An arginine, lodged among leucines, a phenylalanine and a proline, marks this largely helical site on a peptidoglycan binding-like domain-containing protein from Flavonifractor. Facing it is a 91-residue minibinder. Structures and binding effects here are computed estimates, presumably sensible but not measured.

Target: MYDWTPIPPGGRSAALQPAQAMFLELSQVLNGPQPGPVDGRHSGTSIQNVLWLQRMLGQAQTGVLDGPLFFRLAHLHRLCRRCGGT

Starting binder: HNNSFFSSEKAQVKLLILLFKDMAEDFEELIEELGGGRKEKAEEILREFIKLINKAERKFRRMGNISISDFKELFDELFDKSDELFDIVFQ

Modelled complex:
Amino acid sequence: MYDWTPIPPGGRSAALQPAQAMFLELSQVLNGPQPGPVDGRHSGTSIQNVLWLQRMLGQAQTGVLDGPLFFRLAHLHRLCRRCGGT
Amino acid sequence: HNNSFFSSEKAQVKLLILLFKDMAEDFEELIEELGGGRKEKAEEILREFIKLINKAERKFRRMGNISISDFKELFDELFDKSDELFDIVFQ
Repeated sequence: MYDWTPIPPGGRSAALQPAQAMFLELSQVLNGPQPGPVDGRHSGTSIQNVLWLQRMLGQAQTGVLDGPLFFRLAHLHRLCRRCGGT
Repeated sequence: HNNSFFSSEKAQVKLLILLFKDMAEDFEELIEELGGGRKEKAEEILREFIKLINKAERKFRRMGNISISDFKELFDELFDKSDELFDIVFQ
């Protein structure tokens, strides 16, 4: 399983790319997430999408992507794929 | 204006309940790979996690008007339990 090092705003990590890809797909079916590059840079739209996810989940809006938040994102992404993006 | 407000909060509550159920399914599988006291501790927390999900579902089905604030305490507990499970499983 992933040994997730938290990615703070302004950080850079290849591990961010799967999350950015999930946010890109979510942006096509949900109004909150925005399309952005899948480049491993945690800036701009990447930060905005993590803040949106934290807000939607009712969590502290730190902009930090950590293991538990990534796990929740993956489950949300899976649910949206199963329901045709609903 | 009227339908979008209630539909949005009801949809958000339903989505969170489904998210927790999806997570519980994965935790069941992941916990089976653990051994000893670590597994026993995780199973105890998972039972409480599932009880909270069921409580949230029953509340959702019984309420006529759905507000996210009515579920805040339950969802806070669910997130806390999921963090505990995550830490045990993915140490």

Each mutation alters the binder and is judged against the working design, the best so far.

## Trial 1

Problem: In helix 3, F79 lies against target L57 and R72, its backbone hydrogen-bonding to R72. What does F79->Y do?

Solution: Predicted binding is about unchanged, so F79 stays. Tyrosine adds contact with target Q59 and a hydrogen bond to the L57 backbone but loses the bond to R72, perhaps an even trade.

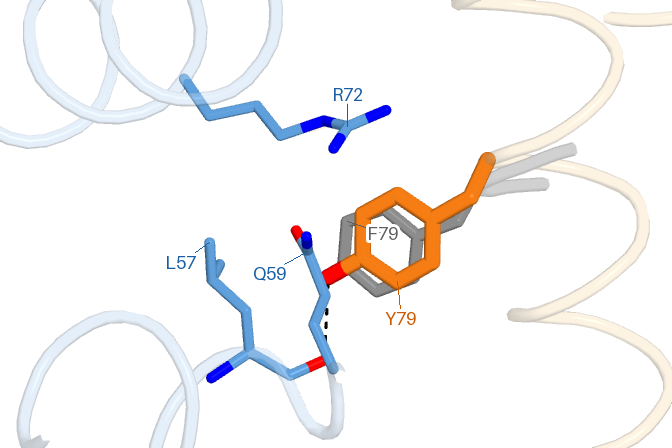
F79->Y near L57, Q59 and R72, with old side chains gray, new ones orange and target residues blue. Throughout, dashed lines are the polar contacts of just the one model drawn; the text counts only contacts that most of the models share.

## Trial 2

Problem: M23, in helix 1, nestles against target F71, R72 and H75. How does M23->D fare?

Solution: It ranks far worse and is dropped. No reliable complex emerges, probably because a short, charged side chain cannot replace methionine's nonpolar packing.

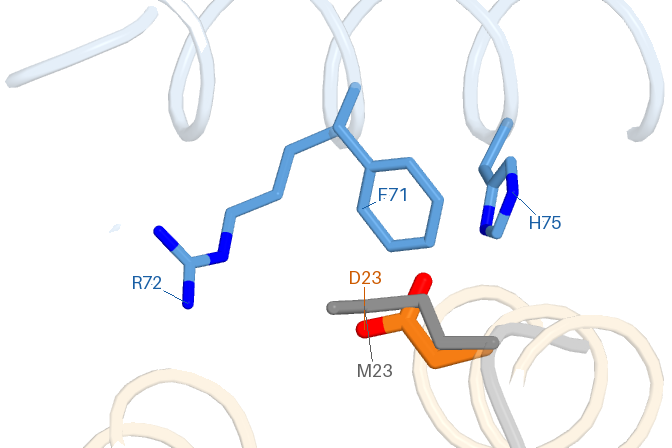
M23->D near target F71, R72 and H75.

## Trial 3

Problem: In helix 1, L15 touches target M56 and L76, and L16 touches L57. What follows from L15->Y/L16->F?

Solution: The pair is predicted to weaken binding greatly, so both leucines stay. The binder's placement becomes uncertain; either ring, or both, may be too bulky.

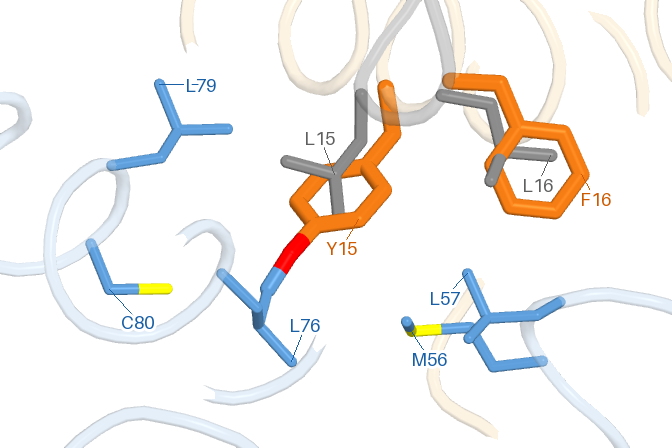
L15->Y/L16->F near target M56, L57 and L76.

## Trial 4

Problem: D87, in helix 3, has no lasting target contact. Does D87->Y matter?

Solution: The mutant is predicted to bind much more tightly and becomes the working design. Y87 and binder D83 now rest on target P68, although L18 leaves target L79. Aromatic rings stack well on proline, which likely explains the gain.

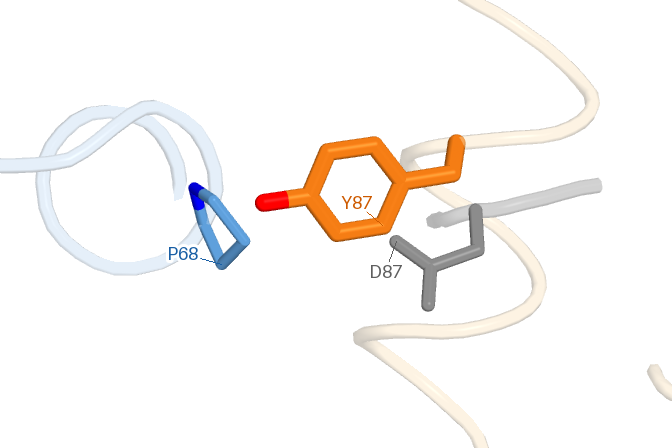
D87->Y near target P68.

## Trial 5

Problem: Y87 rests on target P68. What about Y87->E?

Solution: This ranks far worse and is discarded. Glutamate finds no stable partner, and binder D83 also leaves P68. A carboxylate seems a poor cover for proline.

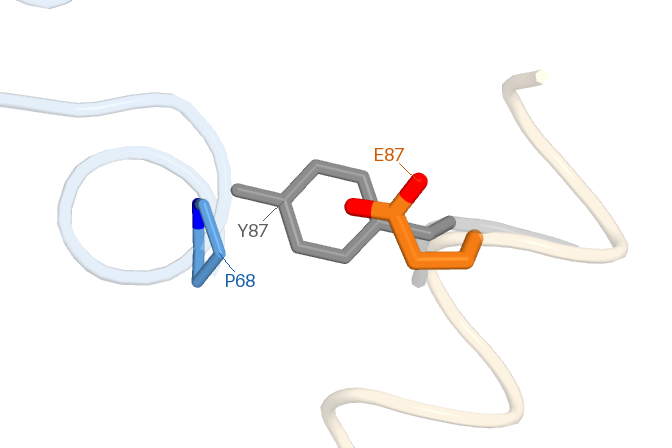
Y87->E near target P68.

## Trial 6

Problem: In helix 3, F86 covers target G67, P68 and F71, while Y87 touches P68. How does F86->M/Y87->N compare?

Solution: Predicted binding is greatly diminished, so both rings stay. M86 trades G67 for target Y2, N87 only grazes target M1 and Y2, and binder F79 and S82 lose their hydrogen bonds to R72. Losing either ring could be responsible.

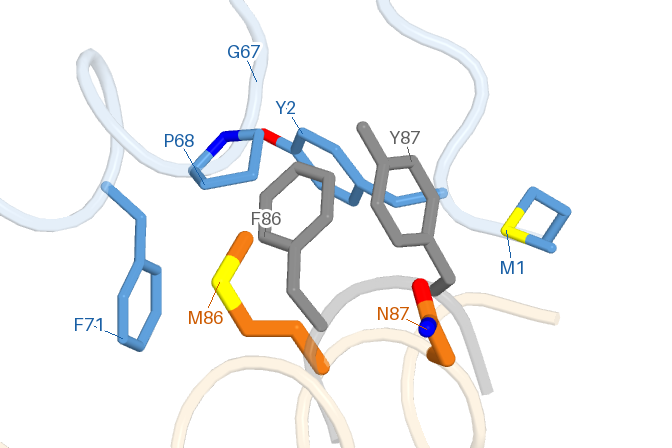
F86->M/Y87->N near target M1, Y2, G67, P68 and F71.

## Trial 7

Problem: D70, in helix 3, makes no steady target contact. What does D70->A do?

Solution: The design ranks about the same, and D70 stays. Alanine is equally disengaged, suggesting this position lies outside the interface.

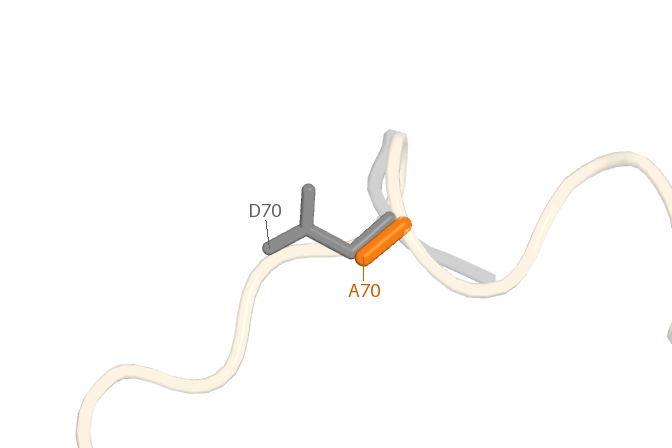
D70->A, with no target residue near enough to draw.

## Trial 8

Problem: F5, in a binder loop, has no regular target partner. How does F5->Y fare?

Solution: Predicted binding holds level, and F5 remains. Tyrosine finds no partner either, so its hydroxyl apparently adds nothing.

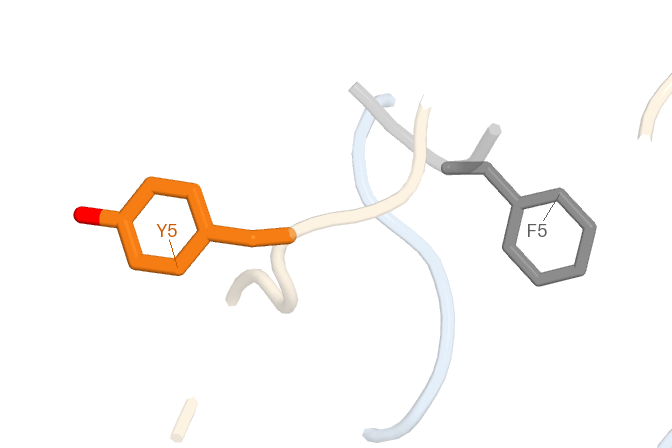
F5->Y, with the old binder overlaid on the new pose and no target residue near enough to draw.

## Trial 9

Problem: F86 sits on target G67, P68 and F71. What follows from F86->K?

Solution: The mutant is predicted to bind far more weakly and is set aside. No dependable binding arrangement is found, plausibly because lysine brings charge to a nonpolar patch.

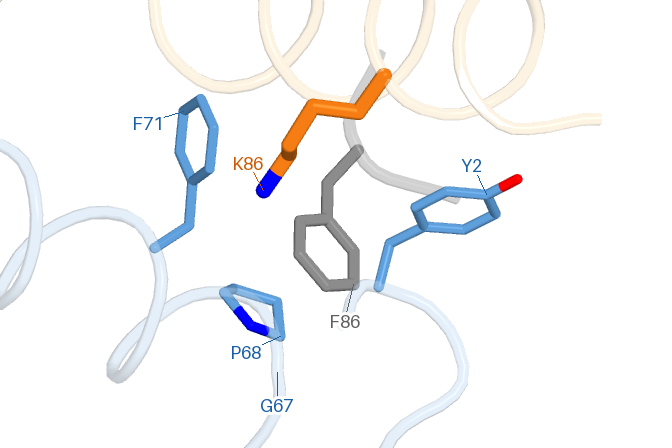
F86->K near target Y2, G67, P68 and F71.

## Trial 10

Problem: L19, in helix 1, contacts target H75, L76 and L79; S82, in helix 3, hydrogen-bonds to target R72. What about L19->M/S82->K?

Solution: The pair ranks far worse and is dropped. The modelled complex is unreliable. Lysine may repel R72, or methionine may fit poorly; the effects cannot be separated.

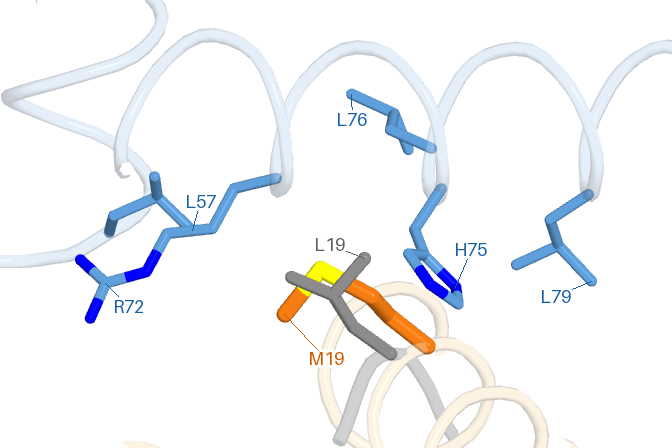
L19->M near target H75, L76 and L79.

## Trial 11

Problem: D83, in helix 3, touches target P68 and forms a salt bridge with R72. How does D83->E compare?

Solution: It is predicted to weaken binding, so D83 stays. Glutamate keeps P68 and binder L18 regains target L79, but the salt bridge and S82's hydrogen bond to R72 vanish. The longer side chain probably misplaces the charge.

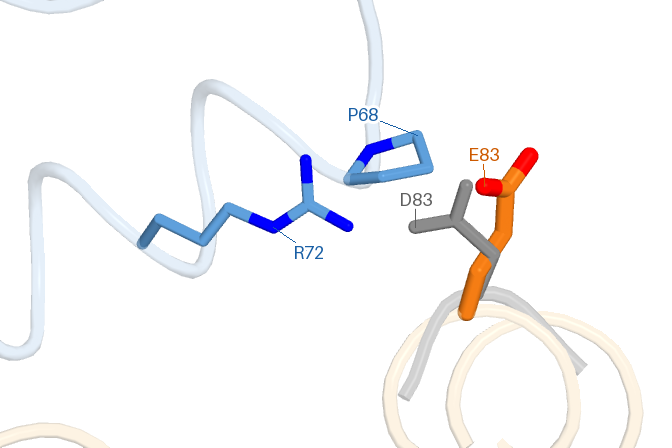
D83->E near target P68 and R72.

## Trial 12

Problem: Loop residue F5 still lacks a steady target contact. Does F5->L matter?

Solution: The ranking hardly moves, and F5 is retained. Leucine reaches target L30, but this contact appears to contribute little.

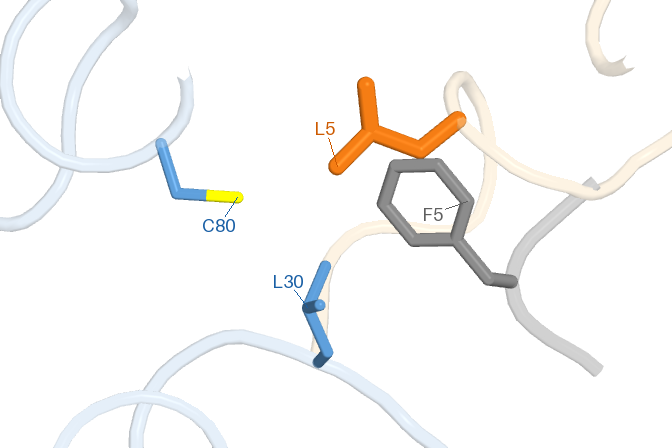
F5->L near target L30 and C80, with the old binder overlaid on the new pose.

## Trial 13

Problem: Y87 lies against target P68. What does Y87->L do?

Solution: Much weaker binding is predicted, so tyrosine stays. Leucine makes no lasting contact, and binder F79 loses its backbone bond to R72. Being nonpolar seems insufficient without tyrosine's reach and flat face.

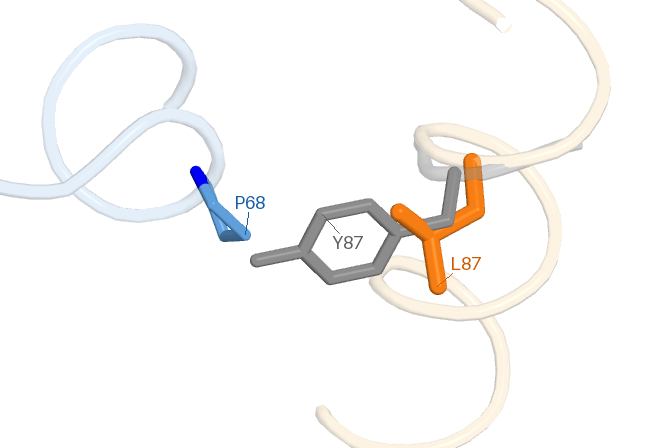
Y87->L near target P68.

## Trial 14

Problem: L19 touches target H75, L76 and L79, and F86 touches G67, P68 and F71. How does L19->I/F86->L fare?

Solution: It ranks worse and is discarded. I19 loses H75 and L86 loses G67, while binder F79 and S82 stop hydrogen-bonding to R72 and D83 leaves P68. Either change in shape might loosen the fit.

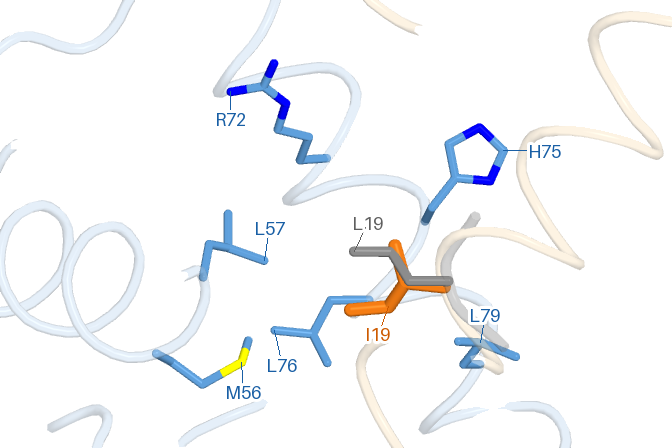
L19->I near target H75, L76 and L79.

## Trial 15

Problem: D80, in helix 3, has no consistent target partner. What follows from D80->E?

Solution: Predicted binding is essentially unaffected, and D80 stays. Glutamate also makes no steady contact, so the extra length probably goes unused.

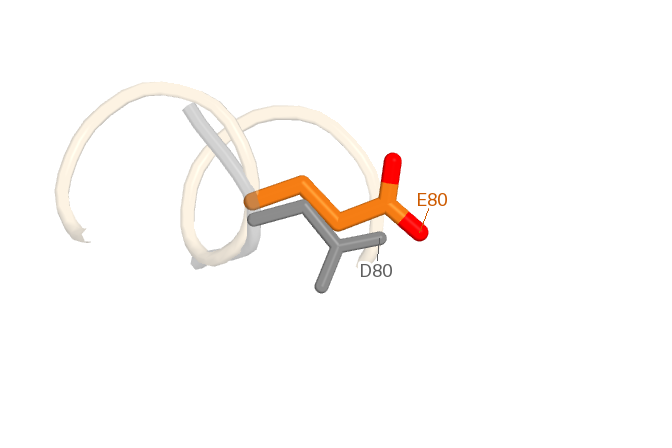
D80->E, with no target residue near enough to draw.

## Trial 16

Problem: Q12, in helix 1, hydrogen-bonds to the backbone of target M56. What about Q12->H?

Solution: This is predicted to boost binding and joins the working design. Histidine keeps the hydrogen bond and also leans on M56, likely adding useful packing with its ring.

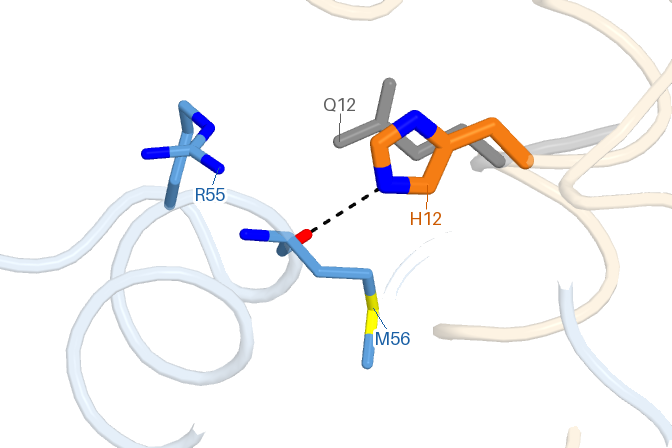
Q12->H near target R55 and M56.

## Trial 17

Problem: D83 contacts target P68 and pairs with R72. What does D83->H do?

Solution: The mutant ranks far worse and is dropped. Histidine merely brushes both residues, and binder M23 leaves R72, although F86 gains target Y2. As with glutamate, the lost salt bridge is a likely cause.

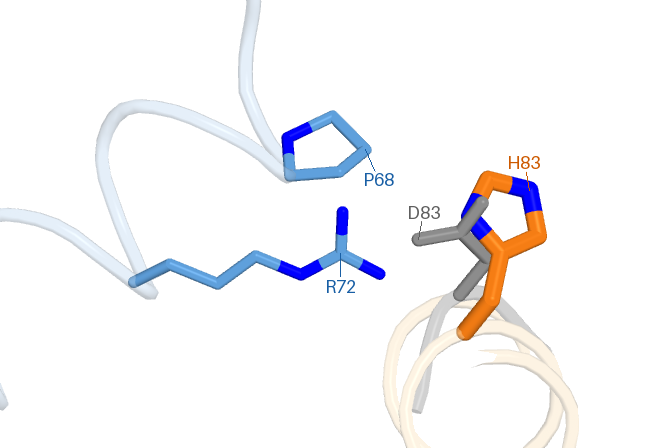
D83->H near target P68 and R72.

## Trial 18

Problem: In helix 3, L78 has no steady target contact, while F79 touches target L57 and R72 and bonds to R72 through its backbone. How does L78->A/F79->V compare?

Solution: The pair is predicted to strengthen binding, and both mutations enter the working design. A78 remains disengaged and V79 touches only target Q59. Binder L16 gains target M56, while binder E25 loses a salt bridge with R82. These contacts do not explain the improvement, and neither mutation can be credited alone.

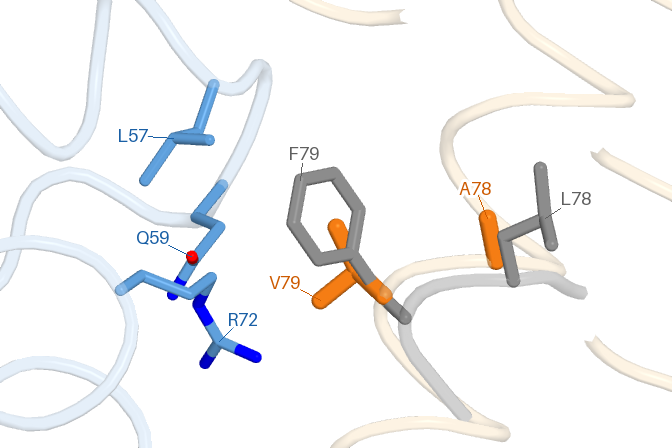
L78->A/F79->V near target L57, Q59 and R72.

## Trial 19

Problem: F5 now lies against target W52 and R55, while M63, also in a binder loop, has no lasting target contact. What follows from F5->M/M63->A?

Solution: The design ranks about the same, so neither is kept. M5 touches R55 and M56, perhaps an equivalent resting place, and A63 stays disengaged.

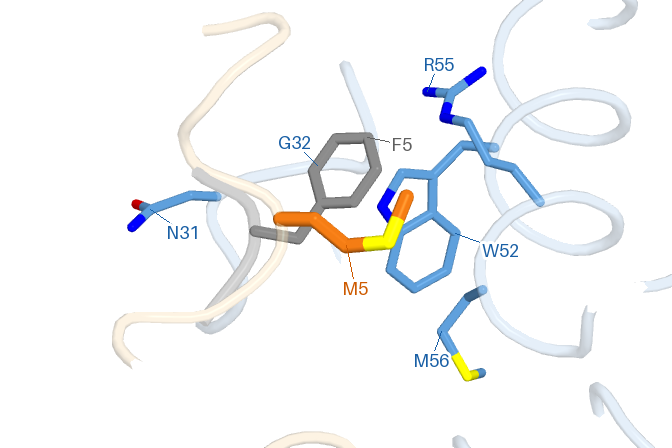
F5->M near target W52, R55 and M56.

## The resulting design

The best design carries Q12->H/L78->A/F79->V/D87->Y. It ranks far better than the start, and its interface is predicted with confidence.

Final binder: HNNSFFSSEKAHVKLLILLFKDMAEDFEELIEELGGGRKEKAEEILREFIKLINKAERKFRRMGNISISDFKELFDEAVDKSDELFYIVFQ

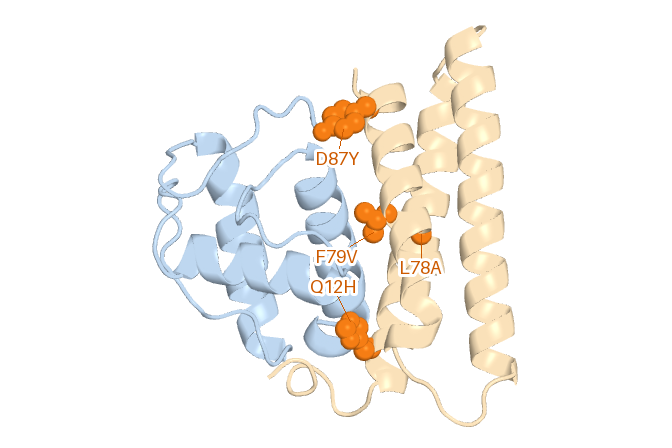
The whole final complex, with the target pale blue, the binder pale orange and changed side chains as orange spheres.

## What this target wants

In helix 1, the predictions favor leucines at 15, 16 and 19 against target M56, L57, L76 and L79, though these were only changed in paired mutations. They also favor methionine at 23 beside target F71, and histidine at 12 to both bond with and pack on M56. Binder D22 and D26 engage target H75 and R78 but were never varied.

In helix 3, the predictions favor aromatic rings at 86 and 87 over target P68, and a short aspartate at 83, alongside S82, to hold target R72. Position 79 needs no ring, at least when paired with A78. Positions 5, 63, 70 and 80 appear tolerant of the changes tried.

The models argue against aspartate at 23, lysine at 86, paired aromatics at 15 and 16, giving up the tyrosine at 87, and disturbing the salt bridge to target R72.